The target is a nuclear transport factor 2 family protein from Rubrobacter, possibly one domain of a longer chain. Its site is formed by β-strands and neighbouring helices and loops, and the binder is a 64-residue minibinder. All structures and binding effects described here are computed, not measured.

Target: MYRLFAERDDGGLRRLFDPGVEWVQMEGFPGGGRYVGADAIFGGAFAGLREDWEGWRAIVERYLDAGESVVALGFYEGTHRGTGRPMRAEFAHLVELGDGRIVRFVQYTDTFKQAEAAGLIREGRA

Starting binder: MDDEDEEELDELSEILEELYKKSGGNFEFYVRDGNKLMSFEEAAEKAKGDIRLLLLLIVAALTQ

This is the structural model for those sequences.
């Protein structure tokens, strides 16, 4: 989905974002890192989600209106294509708004769940 | 009352609808409001006239 936005959209979808929008996904999450600007977001933030995970979805259970910010609470689900292991991880998304645009997005989630399902957690002695 | 605000809301509503249609109806986002799980249609209807809620729903759709 997000690659389709980057491949097809020009001005309309970019208007959703402030020109200097900051988009933060947790380190360890697929595409984890900090992105500034819509081009950076579409170019990197969603990398590997559908390619590496079957049935990937984000389910928002609740949102909280915090004035110029909104917090979405929910969970991710998916099955890693390489391991066949299921993943379910709770998230919170902080979305900061200004002048009818997204100025900042911050994801908080349990990245251990994605890493474990992807087979990146080693069993061993410290 | 403000033509610019209403036009902006219409554009955002069209974007959200386009996202839903392009998914083929296979992305799921249900927003619980109080003690109720909301479908896409219920959430979108509740977000009419509220640019913050529309943007939140669009972000949720983008993360699926």
């Amino acid at each position: 989905m997000y690659r389709l936005f980057a491949e097809r959209d020009d001005g309309g979808l970019r208007r959703l974002f402030d020109p200097g929008v900051e988009w933060v996904q947790m380190e360890g999450f697929p595409g984890g890192g900090r992105y500034v600007g819509a081009d950076a977001i579409f170019g990197g933030a969603f990398a590997g989600l559908r390619e590496d995970w079957e049935g990937w979805r984000a389910i928002v259970e609740r949102y909280l209106d915090a004035g110029e910010s909104v917090v979405a609470l929910g969970f991710y689900e998916g099955t890693h294509r390489g391991t066949g292991r299921p993943m379910r991880a709770e998230f919170a998304h902080l979305v900061e708004l200004g002048d009818g645009r997204i100025v900042r997005f911050v994801q908080y989630t349990d990245t251990f769940k994605q890493a474990e399902a992807a087979g990146l957690i080693r069993e061993g002695r410290a | 009352m403000d033509d610019e605000d209403e036009e902006e809301l219409d554009e955002l509503s069209e974007i959200l609808e386009e996202l839903y249609k392009k998914s083929g109806g296979n992305f799921e986002f249900y927003v619980r409001d109080g003690n109720k799980l909301m479908s896409f249609e219920e959430a979108a209807e509740k977000a009419k006239g509220d640019i913050r809620l529309l943007l939140l729903l669009i972000v949720a759709a983008l993360t699926q």

Each mutant is built on the incumbent, the best design so far, and compared with it. Substitutions are always in the binder, and are carried forward only when the mutant becomes the incumbent. The starting design has no reliably predicted binding mode.

Q64→L is predicted to be deleterious. The C-terminal residue loses its amide, but neither design docks convincingly, so contacts offer no explanation.

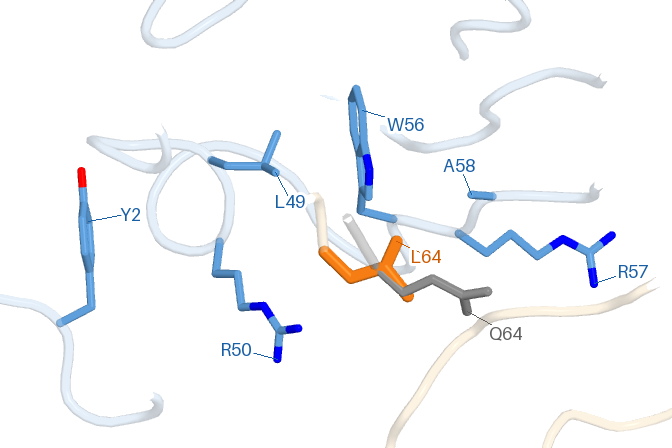
Q64→L near target R50, W56 and R57, with the old side chain gray, the new one orange and target residues blue. Here and below, any dashes link polar atoms that lie close in one sampled model; the text counts only contacts that most of the models share.

L62→F is also deleterious in the prediction. It places an aromatic ring near the end of helix 3, and the binder's placement remains uncertain.

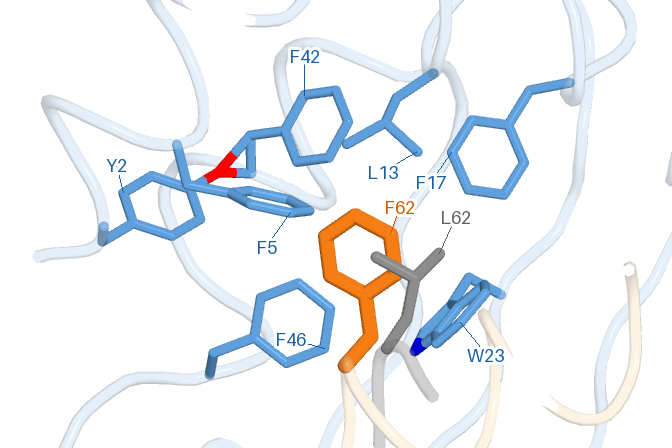
L62→F with target F17, W23, F42 and F46.

Together, I15→L, L53→D and Q64→V are predicted to be deleterious. Helix 3 gains a charge, but without a dependable complex no one substitution can be blamed.

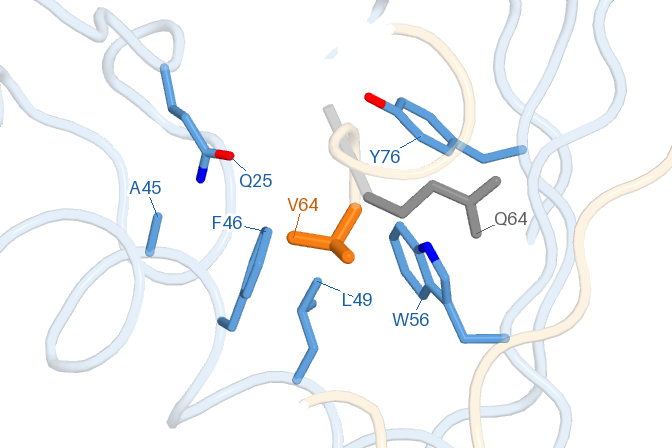
Q64→V with target F46, L49 and W56, the old binder laid onto the new pose.

For F27→N, the predicted effect is neutral. Exchanging a loop aromatic for a small amide leaves the binding mode unresolved.

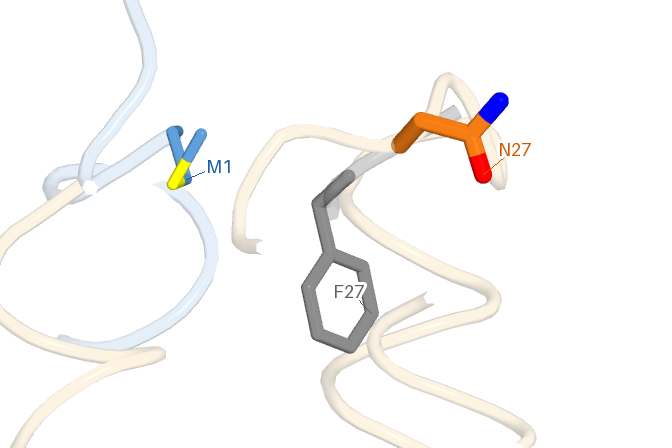
F27→N with target M1.

Q64→K is predicted to be deleterious, again without reliable contacts to interpret. Neither a positive charge nor a hydrophobic side chain has improved on the terminal glutamine.

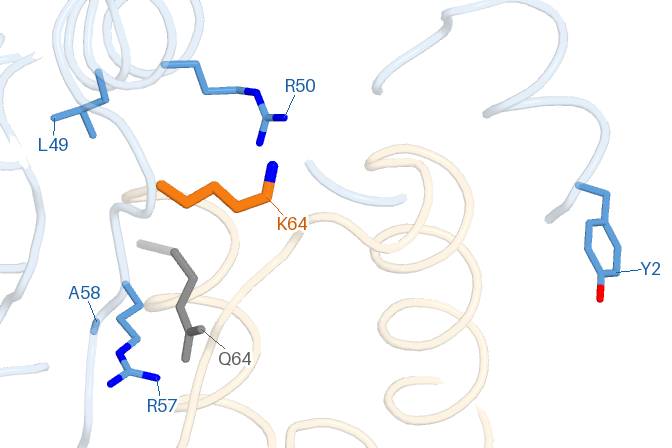
Q64→K with target L49, R50 and R57.

The combination R52→V, V59→I and T63→Q is predicted to be beneficial and becomes the incumbent. A well-defined complex appears, with all these helix 3 residues at the interface. V52 rests against target Y63 and V70, and I59 against target V95 and I102. Q63 contacts target F46, hydrogen-bonds to target Y76 and makes a backbone hydrogen bond with target W56. Hydrophobic side chains meeting hydrophobic ones, followed by an amide that reaches a polar group, plausibly account for the gain, although the individual contributions are not separated.

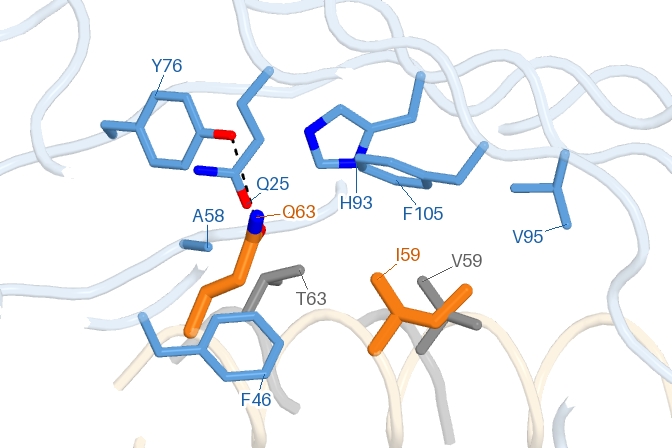
T63→Q and V59→I with target F46, Y76, V95 and F105.

V52→I is neutral by prediction. Isoleucine keeps the contacts with target Y63 and V70 and extends to target D65, suggesting room for an extra carbon but little reward for it.

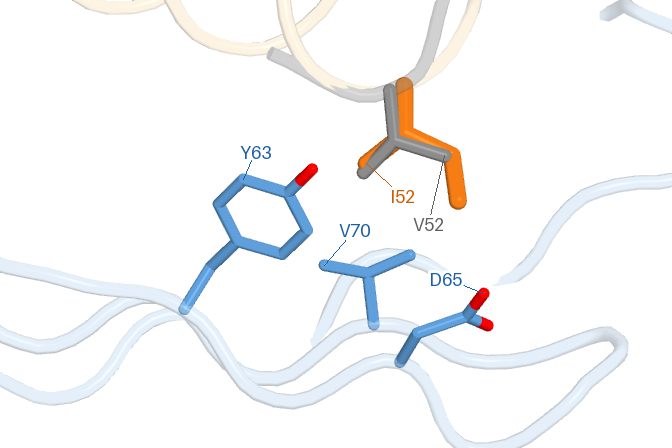
V52→I with target Y63, D65 and V70.

A mutant carrying R32→F, I59→V and Q63→I is predicted to be deleterious, and its placement becomes uncertain. It removes the arginine beside target E61, shortens the side chain against target V95 and I102, and deletes the amide bonded to target Y76. Any of these could matter.

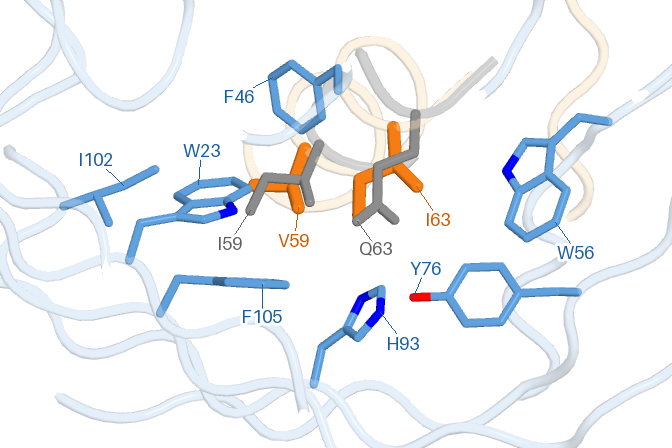
Q63→I and I59→V with target F46, Y76, I102 and F105.

Y30→N, L56→R and Q64→N are jointly predicted to be strongly deleterious, leaving no credible complex. In the incumbent, Y30 lies on target I59 and pairs its backbone with target V60, L56 sits against target Y63, V70 and A72, and Q64 touches target R57. Burying arginine in the hydrophobic setting of L56 is a likely cost, though it is not tested alone.

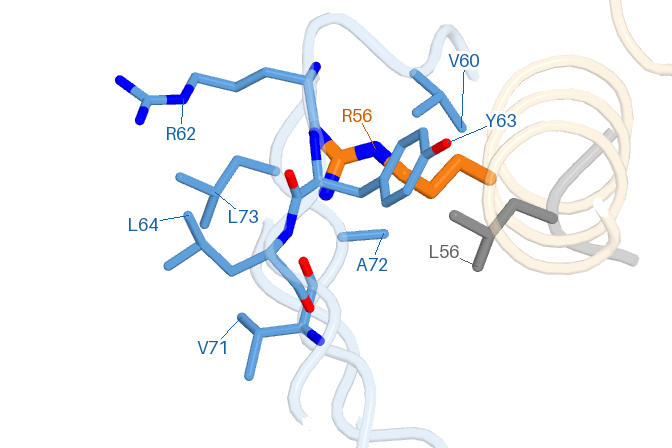
L56→R with target V60, Y63 and A72, the mutant laid onto the earlier design's pose.

On its own, L56→M is predicted to be deleterious, and the defined binding mode is lost. Methionine is still hydrophobic, so the surface at target Y63, V70 and A72 may prefer a compact, branched side chain to a long, flexible one.

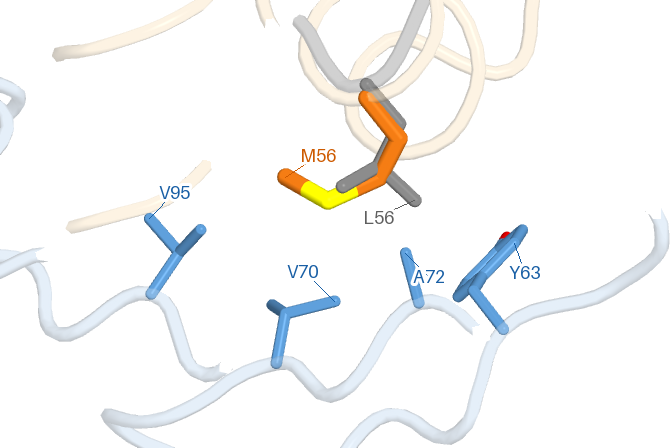
L56→M with target Y63, V70 and A72.

I59→P has a strongly deleterious predicted effect, with no reliable docking. Proline removes the side chain that meets target V95 and I102 and, lacking a backbone NH, probably distorts helix 3.

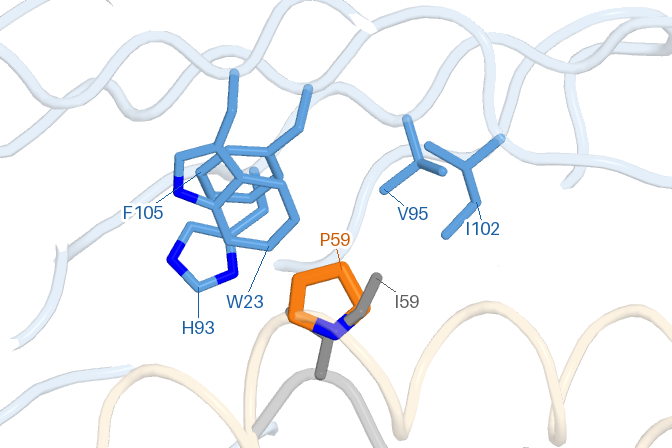
I59→P with target V95, I102 and F105.

A60→L is predicted to be beneficial, giving a new incumbent. Alanine only grazes target A58, whereas leucine reaches target V60, presumably filling space between the helix and the target's sheet. Elsewhere, N26 gains a backbone hydrogen bond with target R50. The gain comes despite the loss of the salt bridge from E28 to target R57 and the hydrogen bond from Q63 to target Y76.

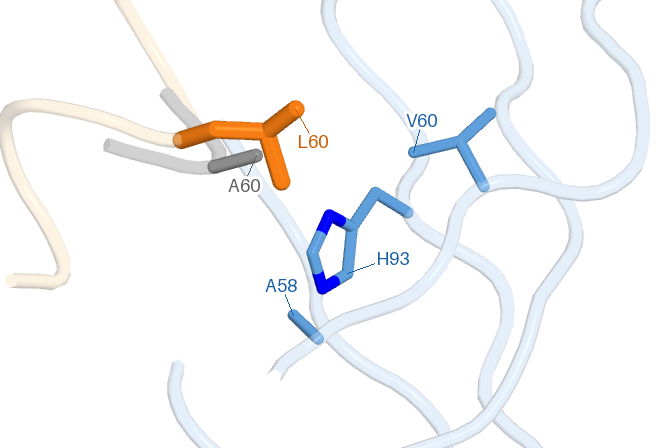
A60→L with target A58, V60 and H93.

The prediction for L53→E is deleterious. Glutamate still lies against target Y63 and adds a hydrogen bond to it, but binder D50 loses its own bond to that tyrosine, and V31 loses contact with target V60. The new bond seems merely to replace an old one, while bringing charge onto a ring that leucine covered.

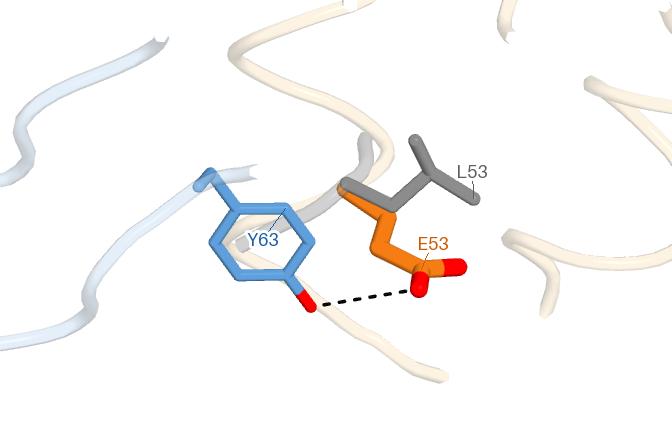
L53→E with target Y63.

Combining V52→Y, A61→I and L62→I is predicted to be deleterious. Y52 hydrogen-bonds to target D65 and the backbone of target G67, but gives up valine's contact with target Y63. I62 meets target W23 and F46 where leucine met target F17, and position 61 stays off the interface. The added hydrogen bonds evidently do not offset the combined cost.

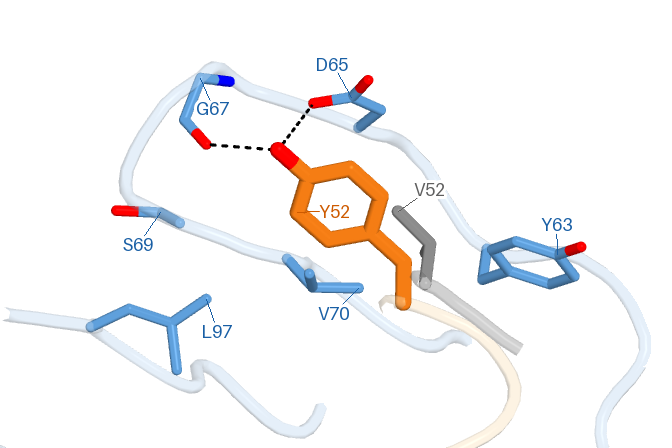
V52→Y with target Y63, D65, G67 and V70.

R32→Q is predicted to be deleterious. Glutamine preserves the backbone pairing with target V60 but loses both the salt bridge and the packing with target E61. Binder E28 also ceases to pair with target A58, which suggests that the arginine helps hold strand 1 against the target's sheet.

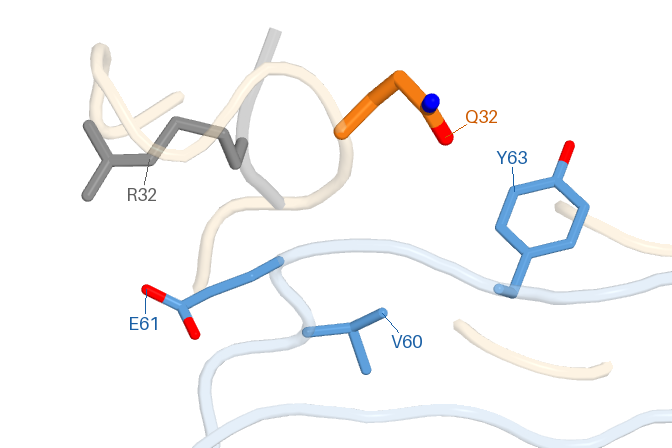
R32→Q with target V60, E61 and Y63.

With E28→D, D50→L and L60→I, the predicted effect is strongly deleterious, and no trustworthy complex remains. In the incumbent, E28 lies along target R50 and R57, D50 hydrogen-bonds to target Y63, and L60 contacts target V60. The mutant shortens the first side chain, makes the second nonpolar and moves the branch point of the third, so the cause cannot be singled out.

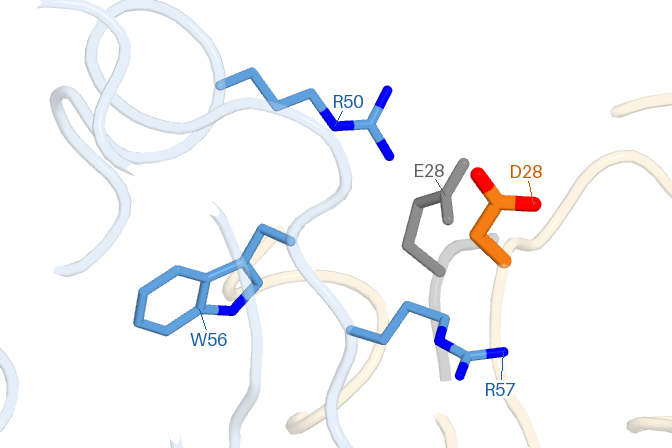
E28→D with target R50, W56 and R57.

I15→R, Y30→W and Q63→E together are predicted to be deleterious. Binder R15 trades isoleucine's contacts with target G12 and L13 for a probably repulsive approach to the target's own R15. W30 keeps the backbone pairing but no longer covers target I59. E63 leaves target F46 and hydrogen-bonds to target Y76 and Q107, which does not rescue the combination.

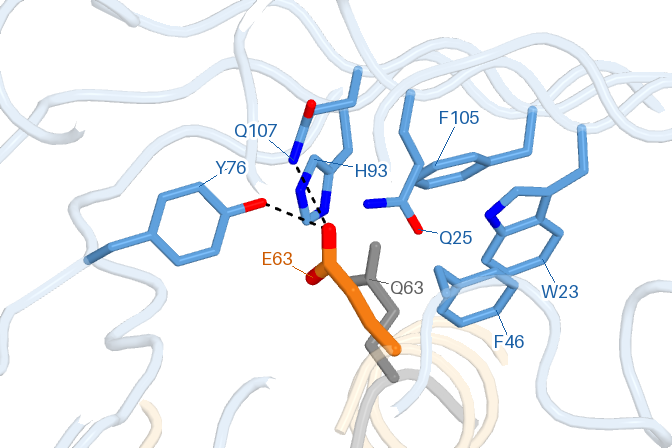
Q63→E with target F46, Y76 and Q107.

F29→I with L56→V is predicted to be strongly beneficial, and this mutant becomes the incumbent. I29 only brushes target A58, on which phenylalanine rested. V56 retains target Y63 and A72 and exchanges target V70 for V60. Meanwhile, L60 reaches target H93, and Q63 recovers its hydrogen bond to target Y76. The smaller side chains may let helix 3 seat more closely, consistent with the poor showing of methionine at 56, but the credit belongs to the pair.

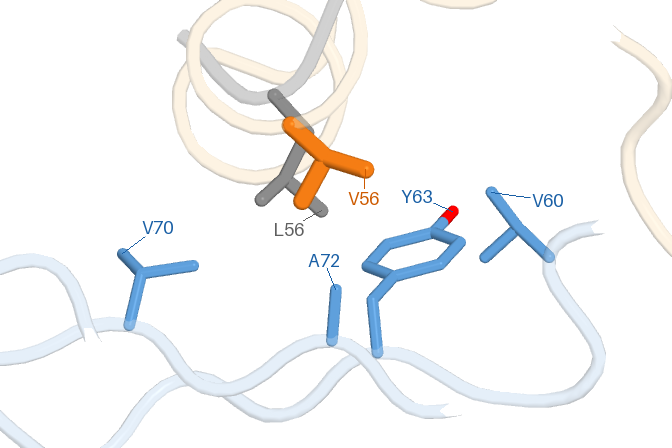
L56→V with target V60, Y63, V70 and A72.

D5→E, E8→F and S23→Y, all in helix 1, are predicted to be neutral overall. F8 lies against target L16, L97 and G100, where glutamate only skimmed G100, and Y23 newly meets target M1. Position 5 has no lasting contact in either form. The contacts do not explain why this extra packing brings no gain.

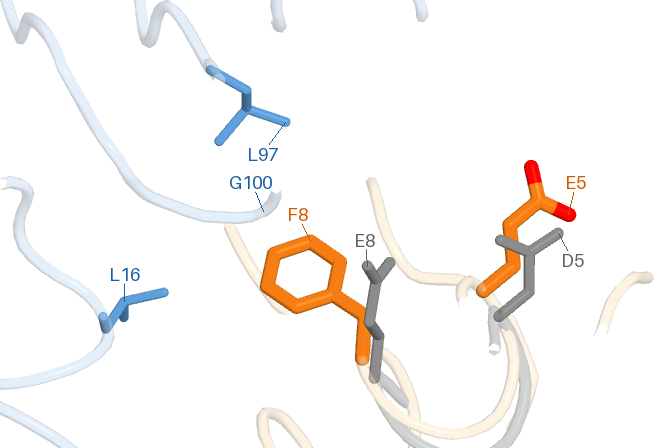
E8→F and D5→E with target L16, L97 and G100.

The best design therefore carries F29→I, R52→V, L56→V, V59→I, A60→L and T63→Q. It forms a confidently modelled interface and is predicted to bind far better than the starting design.

Final binder: MDDEDEEELDELSEILEELYKKSGGNFEIYVRDGNKLMSFEEAAEKAKGDIVLLLVLIILALQQ

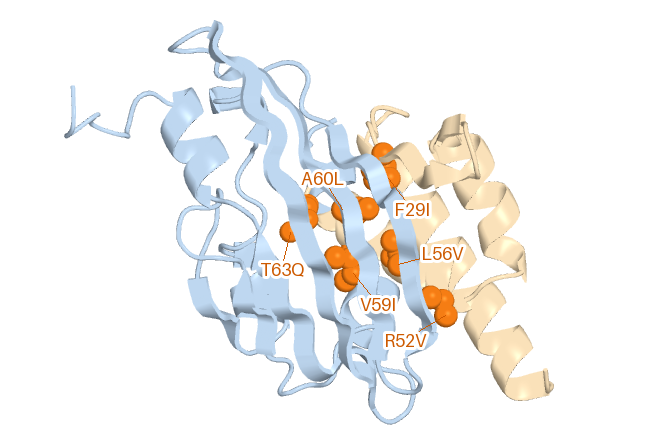
The final complex, with the target pale blue, the binder pale orange and side chains that differ from the start as orange spheres.

The predictions favor a binder that lays a hydrophobic helix on this target's sheet and pairs a strand with its edge. Along the helix, they favor valine or isoleucine at 52, against target Y63 and V70, and leucine at 53, covering target Y63. Position 56 does best as valine, tested together with isoleucine at 29, against target V60, Y63 and A72. Isoleucine at 59 meets target W23, V95 and F105, leucine at 60 meets target A58 and H93, and leucine at 62 meets target L13 and F46. Glutamine at 63 supplies an amide for target Q25 and Y76.

Along the edge, binder E28, Y30 and R32 pair their backbones with target A58 and V60. The favored side chains are tyrosine at 30, over target R57 and I59, and arginine at 32, for the salt bridge with target E61. Aspartate at 50 provides a hydrogen bond to target Y63.

The predictions disfavor proline within helix 3, long side chains at 56, acidic ones at 53 and loss of the positive charge at 32. On weaker evidence, they also disfavor a positive charge beside target R15 and replacement of binder Q64. Extra hydrogen bonds that displace hydrophobic packing, and extra packing from helix 1, bring no predicted benefit in the mutants examined.